Scientist: What surface does the binder cover on this target, a methylated-DNA--protein-cysteine methyltransferase from Actinomycetota?

The target sequence: MGGRRGHRARRVRPAEDQGDHRRAPRGTRGSEGPSPVVTHWWRQPTPVGELTVVAGPNGLCEIELHGPTPPDGDPERDESIAAELDEYFARRRRRFTVPVDLGSVTAVFRRRVLETLYRDVPYGETVSYGELAVMAGRPGAARAVGSTMATNPVPVVVPCHRVLAAGGRIGGYGGGLRMKRALLALERVDV

The starting minibinder: MDYTYEELLEVFLEEFEEFKEIRKKRYGDTEEEAAKQLLYFVFGIENIDDEIVEKLIEDWKNR

Structure prediction before any mutation:
């Protein structure tokens, strides 16, 4: 088998619908830092799987799409956020109104991309990475938008599932392509 | 729709330095794991030969 991994048939193809489940946020462990930010978390059952949801004093700050390890903070459900998630998955809500705290996204452009996505790409619509780059004020930054999607701390509510790769191809998703397709299908988007 | 090696490397040269640090900090990704995540998110590639990933990282380091 040695060395035969050359480039003959090595034009790389987008993968089939496979889950990507090796993520657990590490940055939330041991939140004993100098900032006294108190967070709460709970597990939210949904048709696409169980989400781990984290909220603090400034709003929803993290959704983990599957993970074995509980985050830091107290186990306590925020009833407003949980209700909006239930309503979304029941197709009774098309727009989230809960506050979203993107303070963990320190790079200015990455935060602007996520804010633009949350505000300006509505339920049932999609944009390409390139279109979102223009909307966020930096034409030509499609690759930075793609990498930003991989670091979205609040998927579902900040709707990275609505962002597609060039040519209408589905692109990646932190919960796997099956979950991305399920979210798009819930919103009646054919991809 | 296949991607060439050059197309993959171009993304690494532009994005991988910052992306790798974010992935390490948030998810504890190794360099190889971060590289695979970049390919997955930008191109939709889930299964890639480890030798290709290693070469991309090496070429990125030697930029």
């Amino acid at each position: 088998m040695g060395g035969r991994r050359g480039h003959r048939a090595r034009r790389v193809r987008p993968a089939e619908d496979q889950g990507d489940h090796r993520r657990a946020p590490r940055g939330t462990r041991g939140s004993e830092g100098p900032s006294p930010v108190v967070t709460h978390w709970w597990r939210q059952p949904t048709p696409v799987g169980e989400l781990t949801v984290v909220a603090g004093p400034n709003g929803l700050c993290e959704i983990e799409l599957h993970g074995p390890t509980p985050p830091d903070g107290d186990p306590e459900r925020d009833e407003s956020i949980a209700a909006e998630l239930d309503e979304y998955f029941a197709r009774r809500r098309r727009r989230f109104t809960v506050p979203v705290d993107l303070g963990s996204v320190t790079a200015v452009f990455r935060r602007r991309v996520l804010e633009t996505l949350y505000r300006d790409v509505p339920y049932g619509e999609t944009v390409s990475y390139g279109e979102l780059a223009v909307m966020a004020g930096r034409p030509g930054a499609a690759r930075a938008v793609g990498s930003t999607m991989a670091t979205n701390p609040v998927p579902v509510v900040v709707p990275c599932h609505r962002v597609l790769a060039a040519g209408g191809r589905i692109g990646g998703y932190g919960g796997g392509l099956r979950m991305k397709r399920a979210l798009l299908a819930l919103e009646r988007v054919d991809v | 729709m296949d991607y060439t090696y050059e197309e993959l490397l171009e993304v690494f040269l532009e994005e991988f330095e910052e992306f790798k640090e974010i992935r390490k900090k948030r998810y504890g990704d190794t360099e190889e794991e971060a590289a695979k995540q970049l390919l997955y998110f930008v191109f939709g590639i889930e299964n890639i030969d480890d030798e290709i990933v290693e070469k991309l990282i090496e070429d990125w380091k030697n930029r």

Colleague: It covers a helical patch running from target R143 to A150, along with neighboring loops. The binder's first helix lies against target R110, R143, S147 and T151. From its second helix, Y40 and F41 rest on target G172 and Y173, with F41 also reaching M149 and A150. All structures and binding outcomes here are computed, not measured.

Scientist: The first trial changes the binder's E to T at position 15, I to W at 22 and E to Q at 46. Is that predicted to strengthen or weaken binding?

Colleague: Predicted to weaken it, with no reliable placement on the target. E15 originally hydrogen-bonds to target S147, I22 lies against R110 and T151, and E46 only grazes L177. The shorter threonine may not reach S147, but three simultaneous changes leave the cause open.

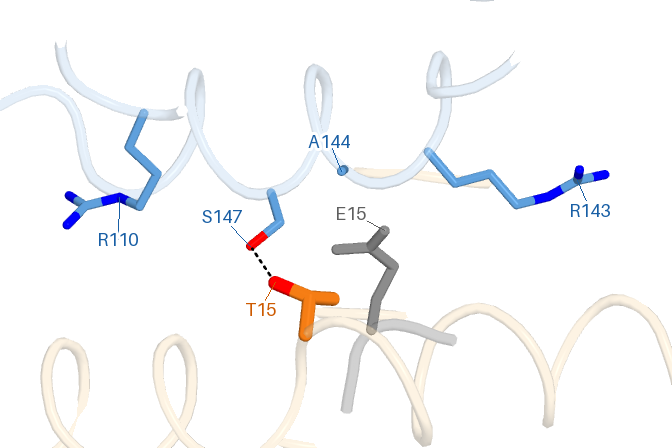
E to T at position 15 near target R110, R143, A144 and S147, with the old side chain gray, the new one orange and target residues blue. Dashes in these pictures mark polar contacts in a single prediction; a bond that most other predictions lack is treated as absent in the text.

Scientist: With E to F at 32, Q to K at 37 and F to H at 41, what would you anticipate?

Colleague: A predicted decline, with no trustworthy pose. Of these, only F41 has steady contacts in the baseline, nestling among target M149, A150 and G172 to G174. Smaller, more polar histidine may fill that spot poorly, though it isn't tested alone.

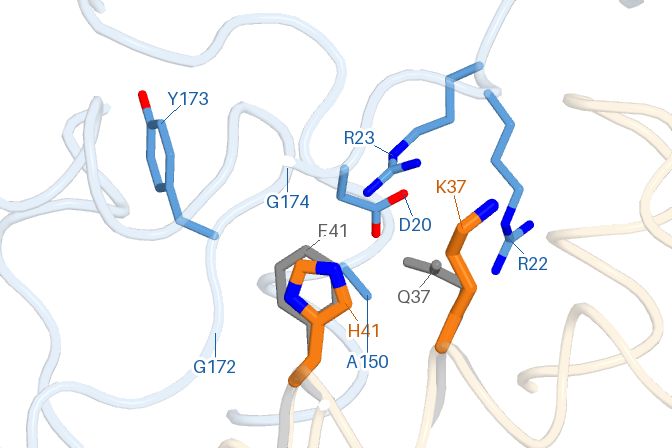
F to H at 41 and Q to K at 37, overlaid on the earlier pose near target D20, A150 and Y173.

Scientist: Rate L to T at 8, E to V at 10 and E to D at 46.

Colleague: Harmful, most likely, as the prediction cannot settle the binder in place. Valine cannot keep E10's salt bridge to target R143. L8 has no lasting target contact, although threonine could make its helix less stable. Either might contribute, as might shortening E46.

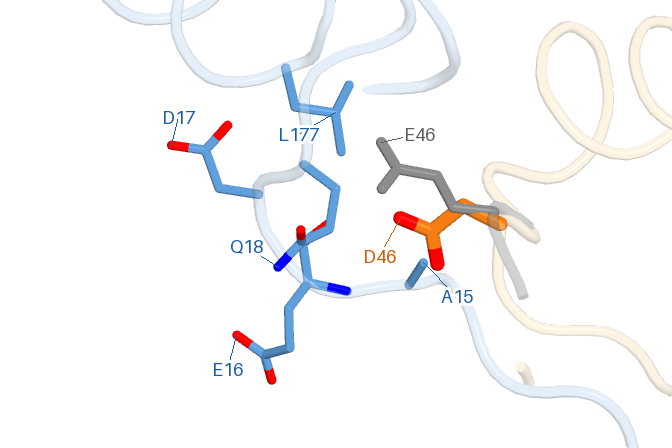
E to D at 46, overlaid on the earlier pose near target A15, D17 and L177.

Scientist: Your verdict on T to V at 4, L to F at 8 and D to R at 29?

Colleague: A predicted hindrance, and the pose becomes uncertain. None of the three original residues steadily touches the target, so the contacts don't explain it.

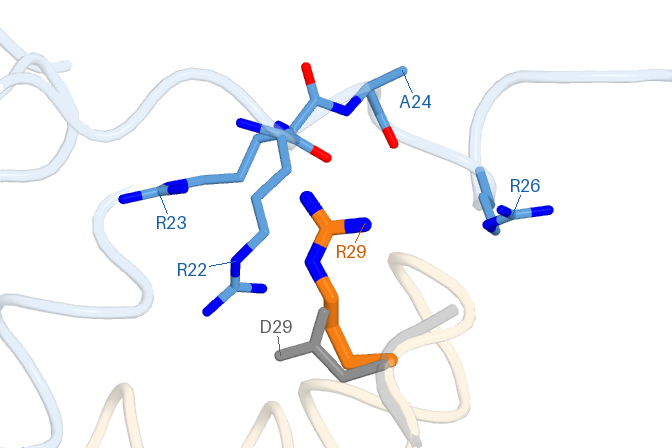
D to R at 29, overlaid on the earlier pose near target R22, R23 and R26.

Scientist: Do D to E at 2, E to N at 15 and Q to N at 37 strengthen or weaken binding?

Colleague: They're predicted to weaken it, leaving no dependable pose. Only E15 has steady contacts, with target A144 and S147, and asparagine is shorter and uncharged. That makes it a suspect without isolating it.

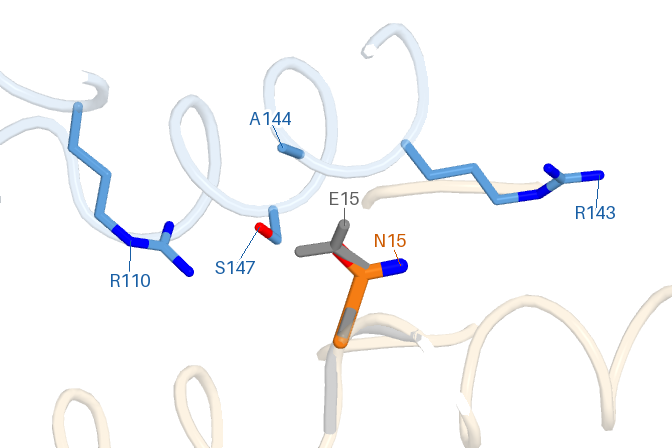
E to N at 15, overlaid on the earlier pose near target R110, A144 and S147.

Scientist: What would you anticipate from D to E at 29 alone?

Colleague: Essentially no change in predicted binding. The pose shifts, but neither acid at this loop position holds a target contact. The starting design remains the baseline.

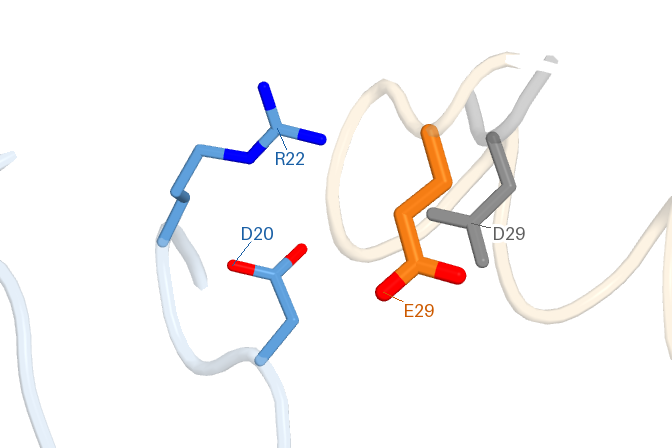
D to E at 29 near target D20 and R22.

Scientist: How do you rate F to L at 19, Q to R at 37 and N to D at 47?

Colleague: Beneficial, by the prediction, and all three enter the baseline. Q37 had no steady partner, whereas R37 forms salt bridges with the acidic target residues D17 and D20. L19 keeps phenylalanine's contacts with S147 and T151 but loses A150, and position 47 stays free of steady contacts. The binder shifts, bringing its own R23 and Y27 onto target D20. The new charge pairing is a plausible cause, but this trial cannot divide the credit.

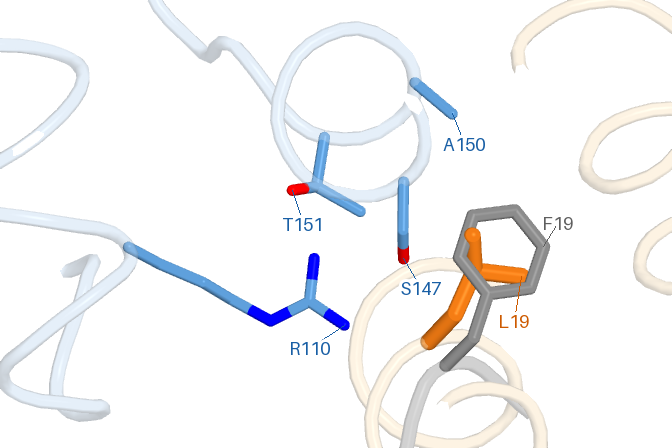
F to L at 19 near target S147, A150 and T151.

Scientist: Is E to P at 18 a help, a hindrance or neither?

Colleague: A major hindrance in the prediction, with no credible pose. E18 forms a salt bridge with target R110. Proline removes that charge and lacks the backbone hydrogen a helix needs, so it may also distort the first helix.

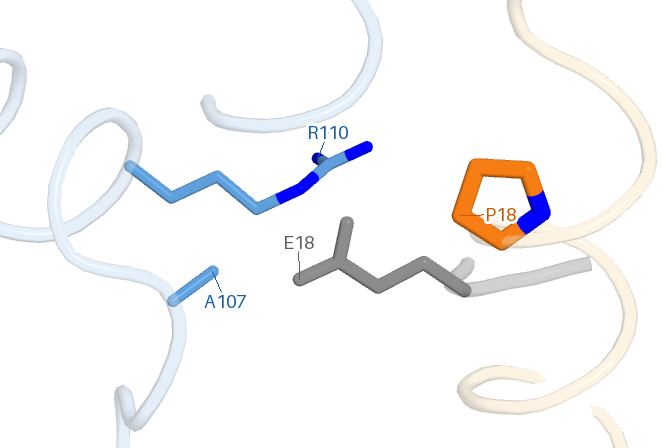
E to P at 18 near target A107 and R110.

Scientist: On this baseline, does D to E at 29 strengthen or weaken binding?

Colleague: It's predicted to weaken it sharply, and the placement becomes unreliable. In the shifted baseline, D29 has a salt bridge to target R23. Glutamate keeps the charge, so its extra length may be the trouble. A change tolerated earlier can matter once the position has a partner.

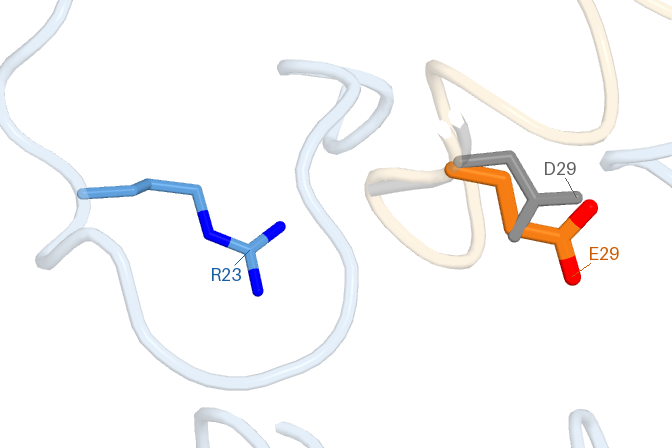
D to E at 29 near target R23.

Scientist: What would you expect from E to K at 15?

Colleague: A steep predicted decline, without a dependable pose. E15 now pairs with target R110 as well as hydrogen-bonding to S147. Lysine would put a positive charge beside that arginine, probably replacing attraction with repulsion.

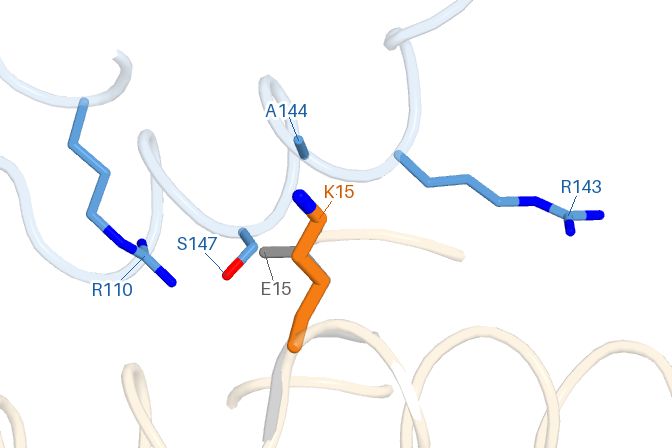
E to K at 15, overlaid on the earlier pose near target R110, R143 and S147.

Scientist: Rate E to S at 15, L to Q at 19 and D to W at 50.

Colleague: Very harmful, most likely, and the prediction finds no firm placement. Serine cannot form E15's salt bridge to target R110, and glutamine makes L19's contact with S147 and T151 more polar. D50 has no steady partner. Their separate effects are unknown.

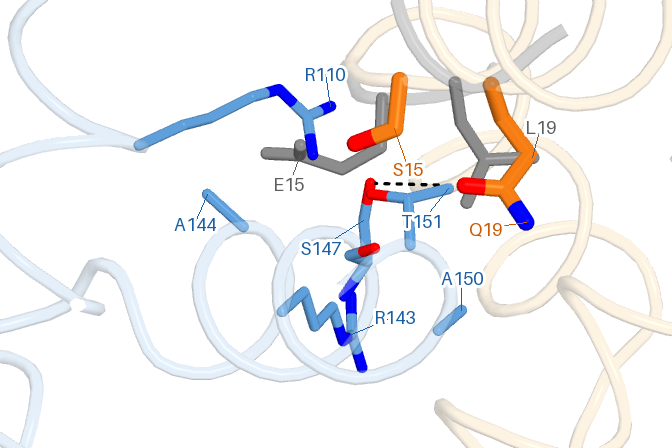
E to S at 15 and L to Q at 19 near target R110, S147 and T151.

Scientist: And your verdict on R to H at 37?

Colleague: A large predicted hindrance, leaving the pose unresolved. Histidine is shorter and mostly neutral, so it probably cannot bridge target D17 and D20 as arginine does.

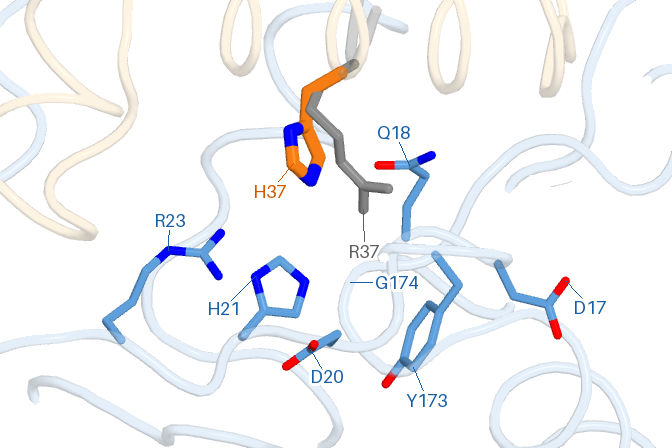
R to H at 37 near target D17, D20 and Y173.

Scientist: Would E to N at 15, I to E at 22 and R to E at 26 strengthen or weaken binding?

Colleague: They're predicted to weaken it greatly, with no convincing pose. E15 loses the charge that pairs with target R110, and an acid replaces I22's nonpolar contact with R110 and T151. R26, which hydrogen-bonds to the T151 backbone and rests on P153, has its charge reversed. Any of these could be responsible.

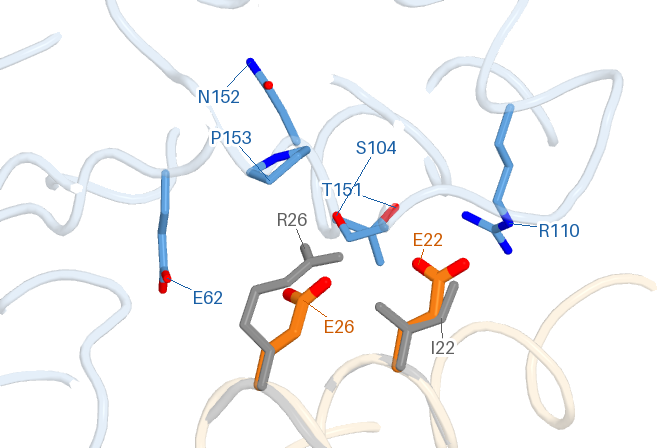
R to E at 26 and I to E at 22, overlaid on the earlier pose near target E62, T151 and P153.

Scientist: What do you anticipate from I to V at 22?

Colleague: A large predicted decline, and no reliable placement. Valine is just one carbon smaller, which suggests that the contact with target R110 and T151 needs side-chain bulk.

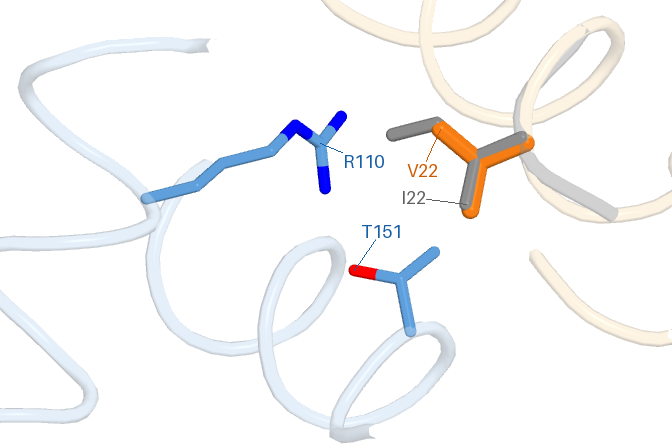
I to V at 22, overlaid on the earlier pose near target R110 and T151.

Scientist: Rate E to Q at 46 by itself.

Colleague: Highly beneficial in the prediction, so it joins the baseline. E46 only brushes target A15 and L177, whereas Q46 settles against P14, as does the binder's Y40. Removing a negative charge may ease the approach to this loop, which carries the acidic D17. The first trial included this change, but with two others and on a different baseline.

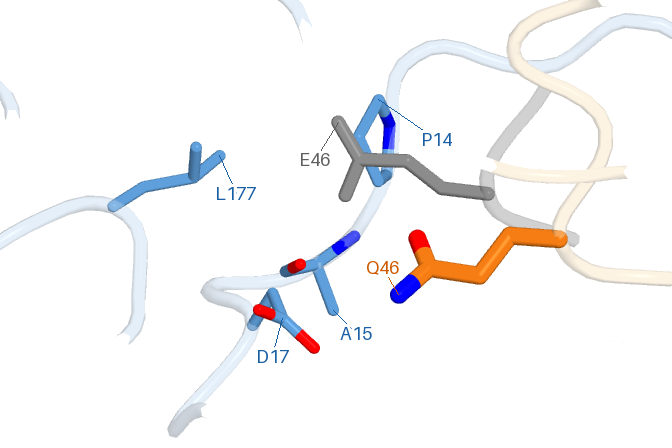
E to Q at 46 near target P14, A15, D17 and L177.

Scientist: Is R to M at 37 a help, a hindrance or neither?

Colleague: A severe hindrance, as modelled. Methionine is long but uncharged, and it makes no steady contact where arginine paired with target D17 and D20. The pose shifts, the binder's R23 and Y27 leave D20, and its G28 loses a hydrogen bond to target R23. Together with the histidine result, this suggests that R37's charge anchors the region.

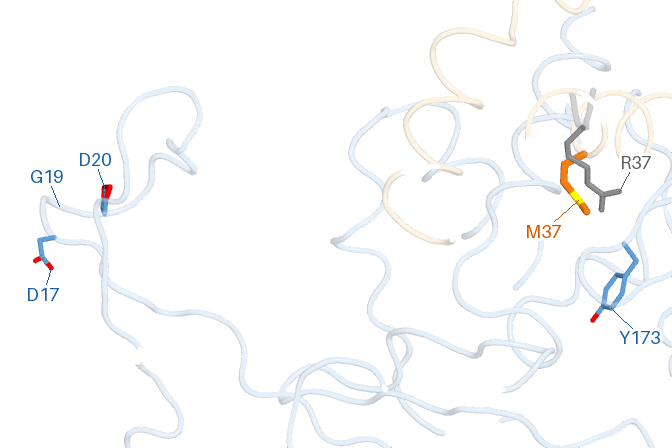
R to M at 37 near target D17, D20 and Y173.

Scientist: Do R to Y at 26, D to W at 47 and I to Y at 52 strengthen or weaken binding?

Colleague: They're predicted to weaken it substantially. In the baseline, R26 pairs with target E62, hydrogen-bonds to the N152 backbone and touches P153. Y26 instead meets target R22, R23 and P25. W47 gains a contact with R13, while Y52 loses isoleucine's contact with H7. The binder shifts, and its D29 and E33 lose their salt bridges to target R23. The new aromatic contacts apparently don't compensate, though no single change can be blamed.

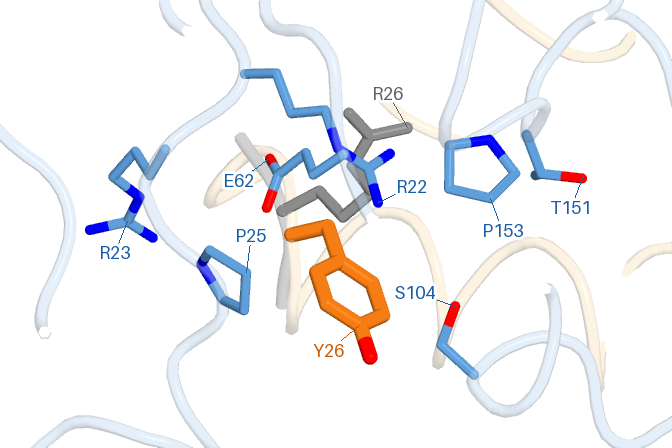
R to Y at 26 near target R22, P25, E62 and P153.

Scientist: What would you anticipate from I to W at 22 alone?

Colleague: A large predicted improvement, and it's kept. I22 touches only target T151 in this baseline, while tryptophan's broad ring covers T151, N152 and P153. The binder's E15 and R26 gain backbone hydrogen bonds with target R110 and R22, respectively. The gain comes despite R26 lying near the like-charged R22, D29 losing its salt bridge and Y40 leaving P14. Added bulk plausibly helps, fitting the valine result. In the first trial, the other changes or the earlier pose may have masked that benefit.

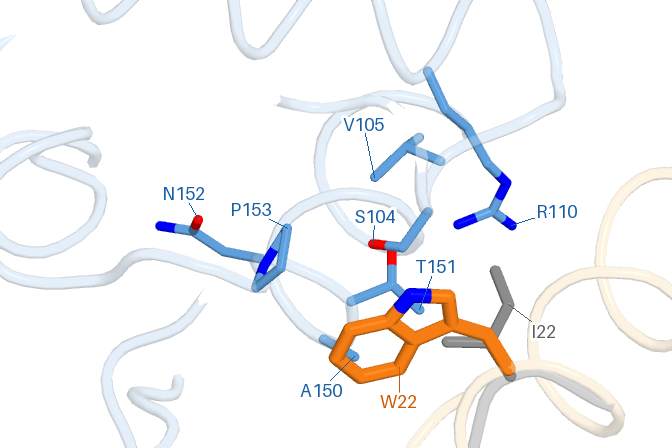
I to W at 22 near target T151, N152 and P153.

Scientist: Which design comes out best overall?

Colleague: That one, with a confidently modelled interface and far better predicted binding than the start. It carries L19, W22, R37, Q46 and D47.

Its sequence: MDYTYEELLEVFLEEFEELKEWRKKRYGDTEEEAAKRLLYFVFGIQDIDDEIVEKLIEDWKNR

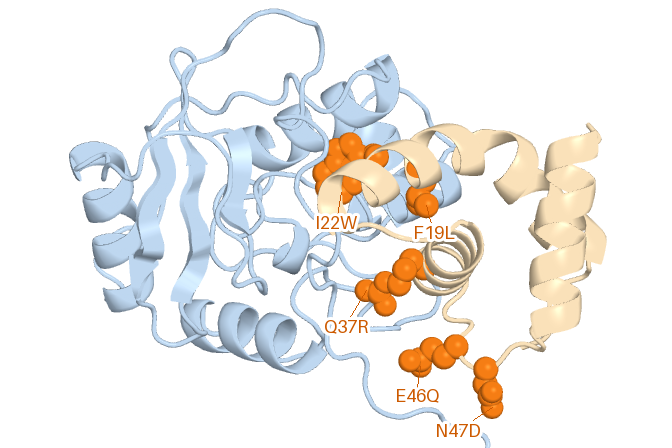
The final complex, with the target pale blue, the binder pale orange and side chains that differ from the start as orange spheres.

Scientist: So what does this target want from a binder?

Colleague: The predictions favor nonpolar contacts bordered by well-placed charges. Binder position 22 suits a large aromatic over target T151 to P153. Position 37 suits arginine facing D17 and D20, position 15 glutamate reaching R110 and S147, and position 46 neutral glutamine beside P14.

L19 against target S147 and T151, F41 against M149, A150 and Y173, and R26 near E64 and P153 also carry the modelled interface, although none is tested alone.

The predictions argue against shrinking position 22, removing the charge at 37, reversing it at 15 or putting proline at 18. They also call for caution with conservative changes, since even lengthening D29 costs predicted binding when it has a partner on the target.